The target was Alba, a DNA/RNA-binding protein from the TACK group of archaea, and the sequence used may cover only one domain of it. The binder was a 112-residue nanobody (VHH), numbered sequentially along its chain rather than by an antibody scheme.

Target sequence: MDIDSPQQKKLDREVADLSRELNTIYIGKKPVMSYVMAIITHFTTTDSKEVVLKARGRAITTAVDVAEIARRRFMKDINVSKVTIGTEEMPSREGEGRARMVSAIEITLTRE

Starting nanobody: EVQLVESGGGLVQAGGSLRLSCVASGITISNHLLAWYRQPPGNERDWVATILGDTTYYADSVKGRFTVSRDNAKNTLYLQMNSLEPEDTATYYCWDDDSDIWGQGTLVTVSS

Modelled complex:
């Protein structure tokens, strides 16, 4: 019988938040195939039906390539279910007077 | 400090075989996502093969000819290359996804 305490409810919420983070791949400067393999391993080692790719600036092109390679060459049963675009504020570099504004994308891949 | 060192490259006649080694130090690679890449002269670095646990993946151009493997006791990643073709001429690099580290590369030249 599970204990239904405030501490257990807080822990359950923290686990859910961590699970959502574990469904997210941040696209950076690693090779395209590194991210493709991360998608494949995510879907094959977990029960998750979803992974989210997040990318900013020049990494946006990489994110699209990663999604397309994963879907077309490795896992034919996954689809792009959602694409969200936006702008994010990057912290100023030392010596710069203003924060940088960069383009951002989120691509959701879903397995049927 | 984490380091990957490739060896085993050289000159070989078409149809021949080579085995490349990648010895890891400063890190245990036994459950890492590991990969081989190659860079043909004057071209971009291309993905060749990946290993995670006991599961392997190969680029279409090398399937059936190349075998990636790992010896956990020696902390070493291998690439067995059979039926070599002149198009396999490249500098071969090992890559550890977990540490984001490349090796220095080993040159393979396949003569016709």

The site was a largely helical surface, running from the target's loop residues Lys30 and Pro31 along the helix carrying Met33, Ser34, Met37, Ile40 and Thr41, with Phe74 nearby. In the starting design, the nanobody's CDR3 faced the Lys30 end, CDR1 and CDR2 lay on the helix, and its framework residues Tyr37, Trp47 and Trp102 added packing. All structures and effects on binding described here were computed, not measured. Each trial was built on the current lead, initially the starting design, and compared with it.

Introduced into the binder, Y57N+D97F gave a predicted affinity that was severely compromised. Tyr57 in CDR2 had packed against the target's Met37 and Ile40. Asp97 in CDR3 had formed a salt bridge and a backbone hydrogen bond with the target's Lys30, and a hydrogen bond with its Ser34. The edits removed both an aromatic packing surface and a charge, and the variant could not be placed reliably on the target.

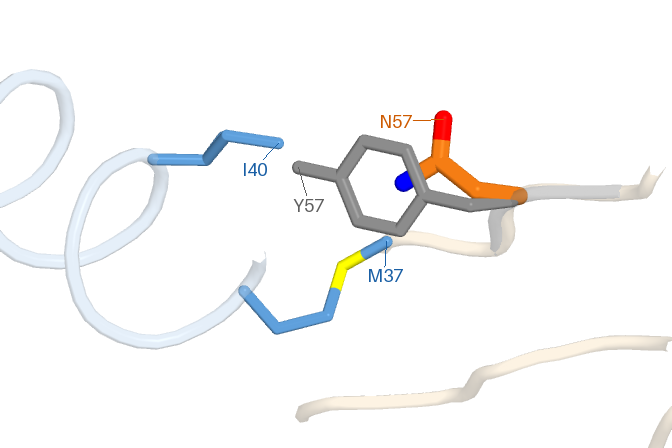
Y57N laid onto the earlier pose near the target's Met37 and Ile40, with the old side chain gray, the new one orange and target residues blue. Here and below, any dashes link polar atoms that lie close in one sampled model; the text counts only contacts that most of the models share.

In trial 2, it seemed from the prediction that L33Q was highly unfavorable to binding. Leu33 in CDR1 had rested on the target's Met37, and with glutamine there, no dependable pose emerged. A polar amide was probably a poor substitute for leucine against the nonpolar methionine.

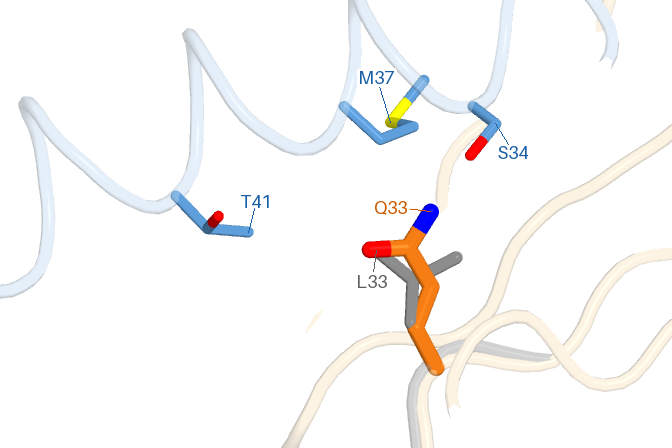
L33Q laid onto the earlier pose, with the target's Ser34, Met37 and Thr41.

According to the structural model, L52Q+D97L sharply decreased binding in trial 3. Leu52 in CDR2 had packed on the target's Thr41, while the binder's Asp97 had engaged the target's Lys30 and Ser34. Leucine is close to aspartate in shape, but its side chain can form neither a salt bridge nor a hydrogen bond. The binding mode became uncertain, and either edit could have been responsible.

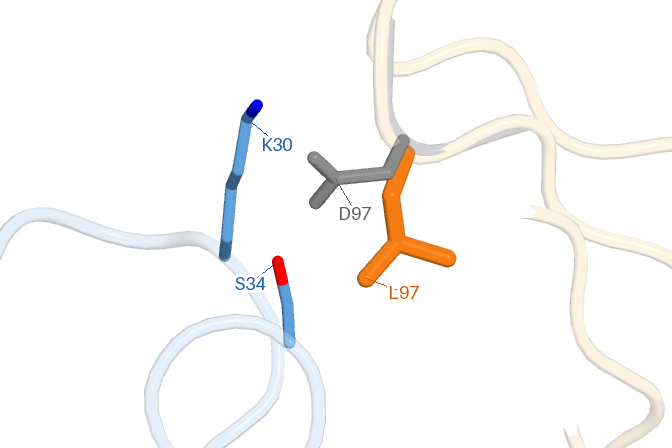
D97L laid onto the earlier pose, beside the target's Lys30 and Ser34.

L33M, compared with the current lead in trial 4, was predicted to enhance affinity. The binder's new Met33 packed on the target's Met37 just as leucine had, so the contacts alone did not explain the gain. A longer, unbranched side chain may have settled more easily against the helix while staying nonpolar. This variant became the current lead.

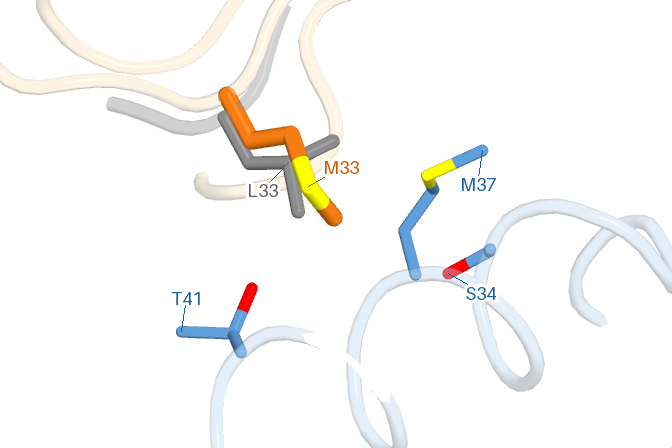
L33M with the target's Ser34, Met37 and Thr41.

As a variant of the current lead, Y57M+W95P was modelled as a much weaker binder in trial 5. The binder's Tyr57 had covered the target's Met37 and Ile40, and Trp95 in CDR3 had lain against the target's Lys30, Pro31 and Ser34. No convincing complex was found. Proline removes the broad indole ring and constrains the backbone, which made it a plausible cause, although its effect could not be separated from that of Y57M.

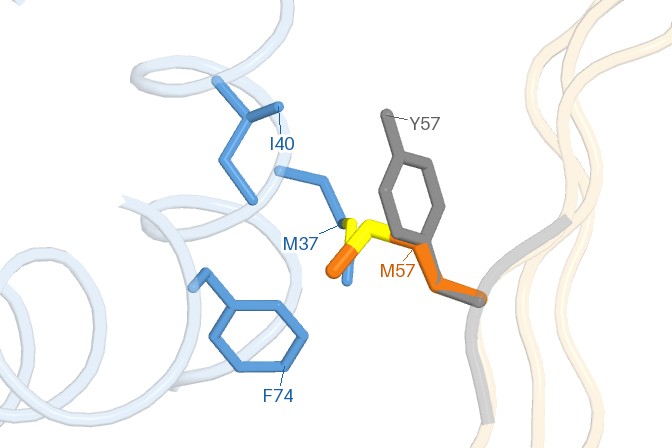
Y57M laid onto the earlier pose, near the target's Met37, Ile40 and Phe74.

Were the binder to take on Y57E+D100L, as in trial 6, the expected result would be a large loss of binding. Glutamate would bring a charge to the nonpolar patch of the target's Met37 and Ile40, where tyrosine had packed. Leucine would remove a charge from CDR3, where Asp100 had touched the target's Lys30. The model did not settle on a position for this variant.

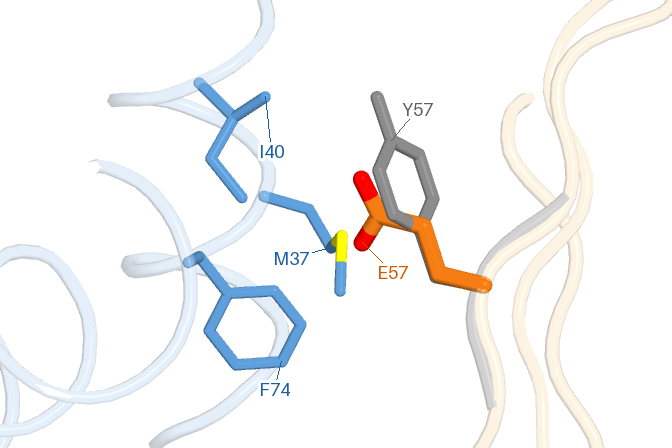
Y57E laid onto the earlier pose, facing the target's Met37, Ile40 and Phe74.

Introduced into the binder in trial 7, Y57I+D100Q gave an improved predicted affinity. Ile57 kept tyrosine's contacts with the target's Met37 and Ile40 and also reached its Phe74, suggesting that a compact aliphatic group suited this patch. Gln100 still lay against the target's Lys30, so that contact did not require a negative charge.

Neighboring contacts shifted too. The binder's Met33 gained the target's Ser34, and its Leu52 and Thr55 gained the target's Met37. Its Trp47 left Met37, its Trp95 left Lys30, and its Asp97 lost the backbone hydrogen bond to Lys30. Neither edit could be credited alone, and both were carried forward in the current lead.

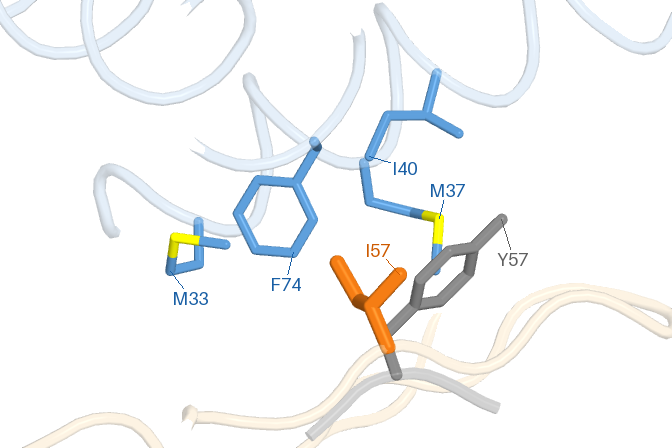
Y57I among the target's Met33, Met37, Ile40 and Phe74.

In trial 8, M33Q, when placed in the current lead, appeared unfavorable to modelled binding. The binder's Met33 had packed on the target's Ser34 and Met37. Glutamine kept the Met37 contact and formed a hydrogen bond to the backbone of Ser34. That bond apparently did not repay the cost of drawing an amide out of water and giving up nonpolar packing.

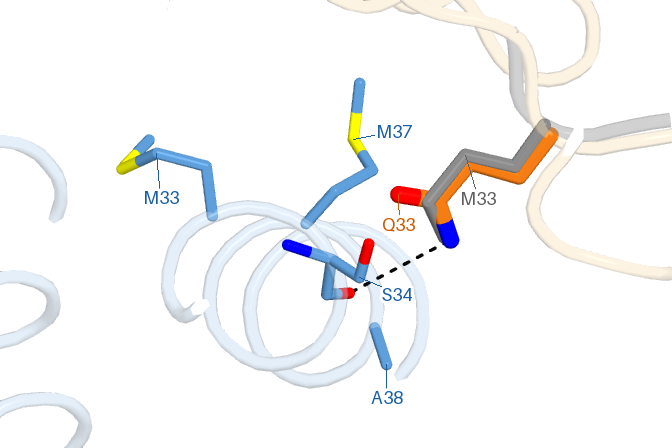
M33Q with the target's Met33, Ser34, Met37 and Ala38.

According to the structural model, M33Q+I57L decreased binding in trial 9. The binder's Gln33 behaved as before, and Leu57 touched the same target residues as isoleucine: Met37, Ile40 and Phe74. The binder's Asp97 also regained its backbone hydrogen bond to the target's Lys30. Since M33Q had been unfavorable alone, the result showed only that leucine did not make up for it.

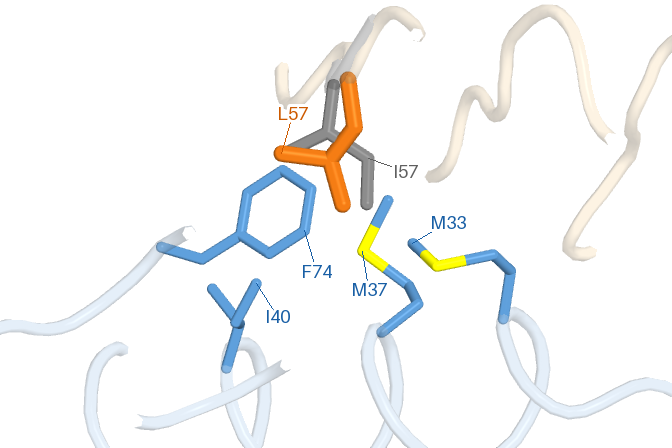
I57L with the target's Met33, Met37, Ile40 and Phe74.

T50S+I57S, compared with the current lead in trial 10, was predicted to reduce affinity greatly. Thr50 in CDR2 had packed on the target's Met37, and the binder's Ile57 on Met37, Ile40 and Phe74. The variant had no well-defined pose. Two small, polar serines probably left too little surface to cover this hydrophobic patch.

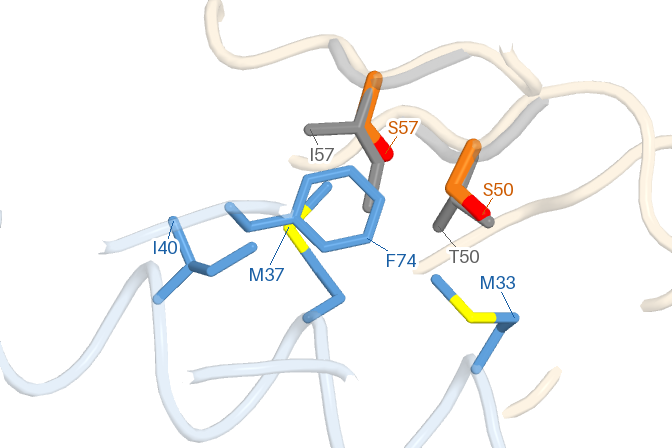
I57S and T50S laid onto the earlier pose, near the target's Met33, Met37, Ile40 and Phe74.

As a variant of the current lead, T50P+D97A was computed to be a far weaker binder in trial 11. Proline replaced the threonine touching the target's Met37 and may have distorted the strand leading into CDR2. Alanine removed the carboxylate that had paired with the target's Lys30, along with the means to hydrogen-bond to Ser34 through a side chain. No trustworthy placement remained to show which mattered more.

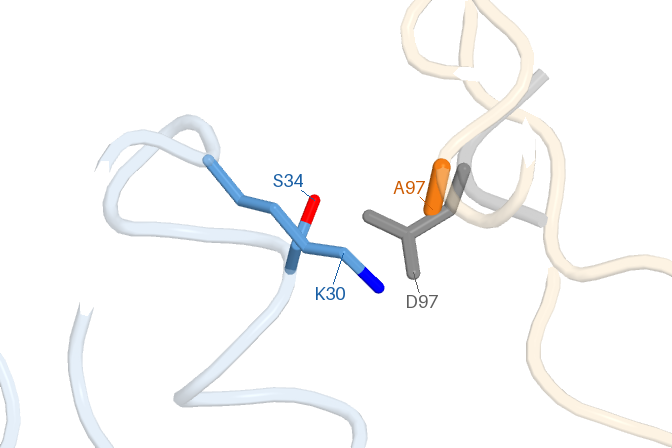
D97A laid onto the earlier pose, beside the target's Lys30 and Ser34.

Were the binder to take on I51V+T55Y, as in trial 12, the predicted result would be a steep loss of binding. Position 51 in CDR2 only grazed the target's Met37, whether it held isoleucine or valine. Thr55 had packed on Met37, whereas Tyr55 lay farther along the target helix on Thr41, Thr44 and Thr45. The binder's Leu52 lost Met37 as well. The new contacts may have been a poor trade for coverage of that methionine, although a cost from valine was not excluded.

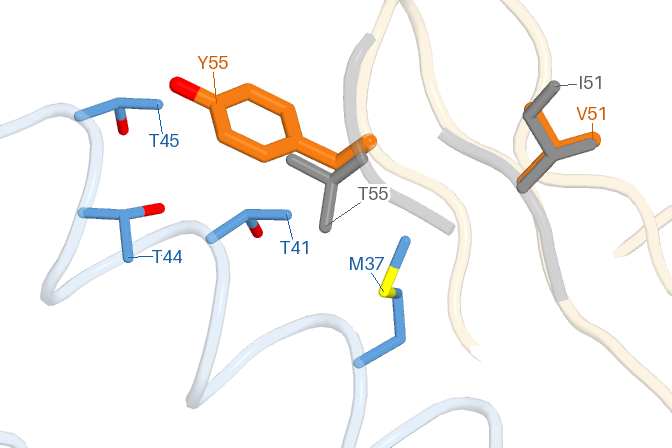
T55Y and I51V with the target's Met37, Thr41, Thr44 and Thr45.

Introduced into the binder in trial 13, M33I left the computed affinity badly compromised. Isoleucine still packed on the target's Met37 but lost methionine's contact with Ser34. Hydrophobicity alone therefore seemed insufficient here, and a shorter side chain that branches next to the backbone may have fitted the helix poorly.

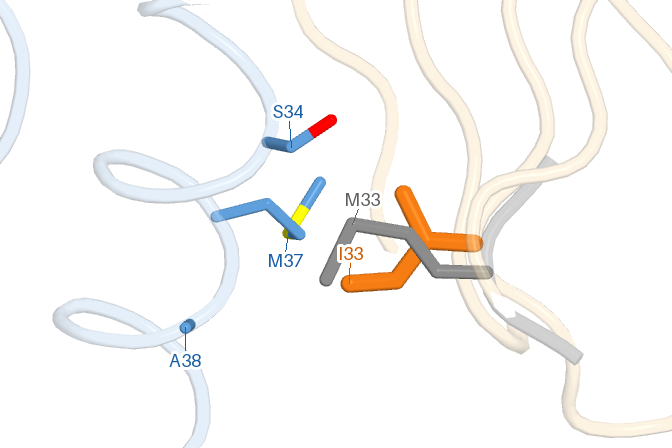
M33I with the target's Ser34, Met37 and Ala38.

In trial 14, the model suggested that T50V+I57W was strongly unfavorable to binding. Valine kept the shape of the binder's Thr50, which had touched the target's Met37, but lacked its hydroxyl. Tryptophan put a much larger group where isoleucine had met the target's Met37, Ile40 and Phe74. Crowding was a possible cause, but the predicted complex was too uncertain to show it.

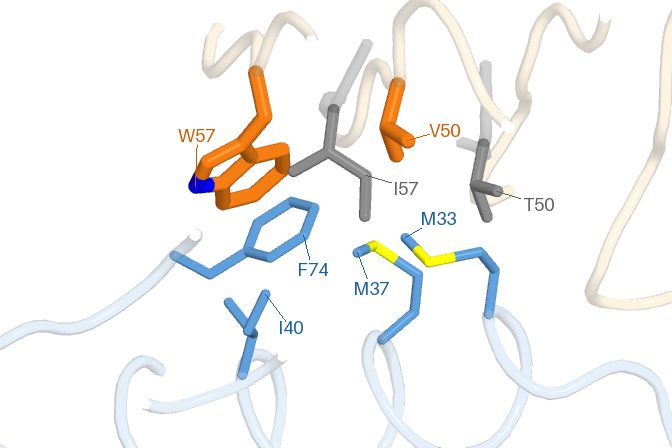
I57W and T50V with the target's Met33, Met37, Ile40 and Phe74.

According to the structural model, I51L+D97S greatly decreased binding in trial 15, and no credible pose was obtained. The binder's Ile51 had only brushed the target's Met37, whereas its Asp97 had bonded to the target's Lys30 and Ser34. Serine can hydrogen-bond but is shorter and uncharged, so the missing salt bridge was the likelier explanation. An effect of leucine on the shape of CDR2 remained possible.

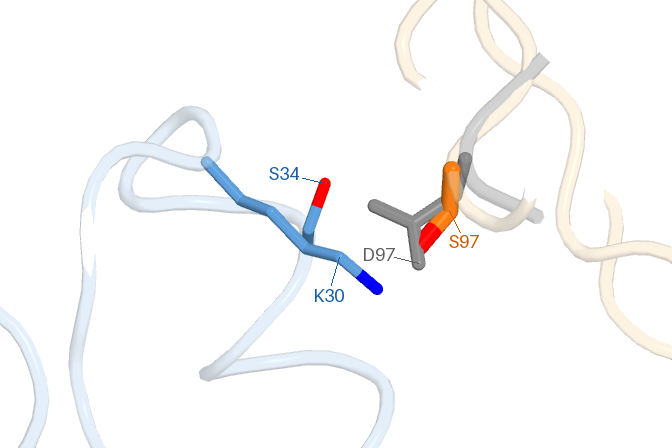
D97S laid onto the earlier pose, next to the target's Lys30 and Ser34.

L52N+T55I, compared with the current lead in trial 16, was predicted to enhance affinity. Asn52 kept leucine's packing on the target's Met37 and replaced its packing on Thr41 with a hydrogen bond. Ile55 retained threonine's contact with Met37 and extended to the target's Thr41 and Thr44. Unlike tyrosine in trial 12, it reached along the helix without leaving the methionine. The binder's Asp97 also recovered its backbone hydrogen bond to the target's Lys30. The edits were tested only as a pair, and both entered the current lead.

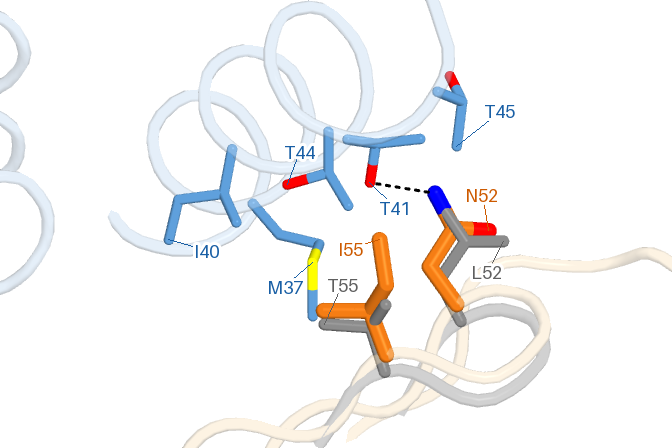
T55I and L52N with the target's Met37, Ile40, Thr41, Thr44 and Thr45.

As a variant of the current lead, T50A+D97S was expected to be a much weaker binder in trial 17. Alanine trimmed a side chain that had packed on the target's Met37, and serine again removed the charge opposite its Lys30. The model could not locate the binder with confidence. Serine at 97 had now fared poorly alongside two different edits, which pointed toward a need for aspartate without proving it.

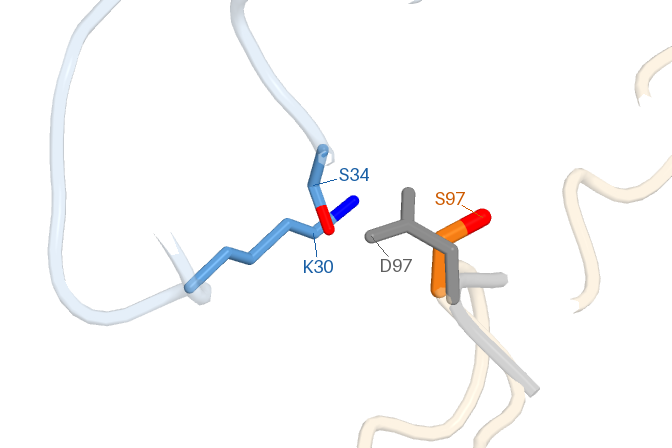
D97S laid onto the earlier pose, with the target's Lys30 and Ser34.

Were the binder to take on N52R+D97N, as in trial 18, the modelled result would be a major loss of binding. The pose shifted, and neither new residue kept a stable contact with the target. Gone were Asn52's contacts with the target's Met37 and Thr41, and Asp97's with its Lys30 and Ser34. The binder's Trp95 also lost a hydrogen bond to Ser34, and its Trp102 left the target's Pro31. Asparagine has aspartate's shape without its charge, but the long, positive arginine could equally have displaced the binder.

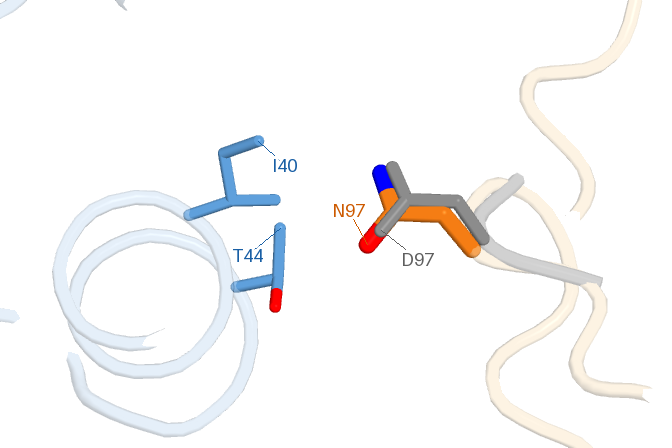
D97N, with the old binder laid onto the new pose, near the target's Ile40 and Thr44.

Introduced into the binder in trial 19, M33F gave a predicted affinity that was heavily compromised. In the current lead, the binder's Met33 packed on the target's Ser34, Met37 and Ala38, and phenylalanine kept only the latter two. A salt bridge between the framework's Asp60 and the target's Arg73 was also lost. The rigid ring may have been unable to follow the helix surface as methionine did.

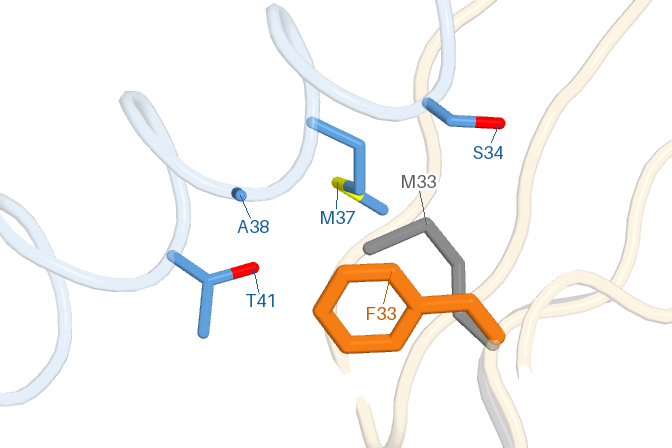
M33F with the target's Ser34, Met37, Ala38 and Thr41.

The best design overall was that of trial 16, which carried L33M+L52N+T55I+Y57I+D100Q. It was predicted to bind far better than the starting nanobody, and its interface was modelled with confidence.

Final nanobody: EVQLVESGGGLVQAGGSLRLSCVASGITISNHMLAWYRQPPGNERDWVATINGDITIYADSVKGRFTVSRDNAKNTLYLQMNSLEPEDTATYYCWDDDSQIWGQGTLVTVSS

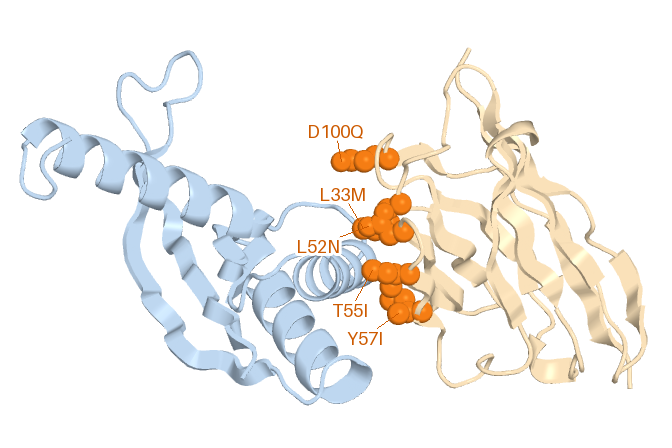
The whole final complex, with the target pale blue, the binder pale orange and the side chains that differ from the start as orange spheres.

Overall, the predictions favored a binder that surrounded the target's Met37 with modestly sized side chains. The clearest preference was for flexible, nonpolar methionine at binder position 33, which did better than leucine, glutamine, isoleucine or phenylalanine in single edits. In CDR2, the favored combination kept Thr50 and used Asn52 to hydrogen-bond to the target's Thr41, Ile55 to span Met37, Thr41 and Thr44, and Ile57 to cover Met37, Ile40 and Phe74. These CDR2 preferences came only from paired edits.

At the other end of the site, the predictions favored keeping the binder's Asp97 against the target's Lys30 and Ser34, since every variant lacking it fared far worse, though each had a second edit. Neutral glutamine served at position 100. The binder's Tyr37, Trp95 and Trp102 packed on the target's Pro31, its Trp47 on the target's Met33 and Phe74, and its Asp60 paired with Arg73. On the same paired evidence, the changes to avoid were small polar or charged residues at 57, tyrosine at 55, tryptophan at 57, proline at 50 or 95, and loss of the negative charge at 97.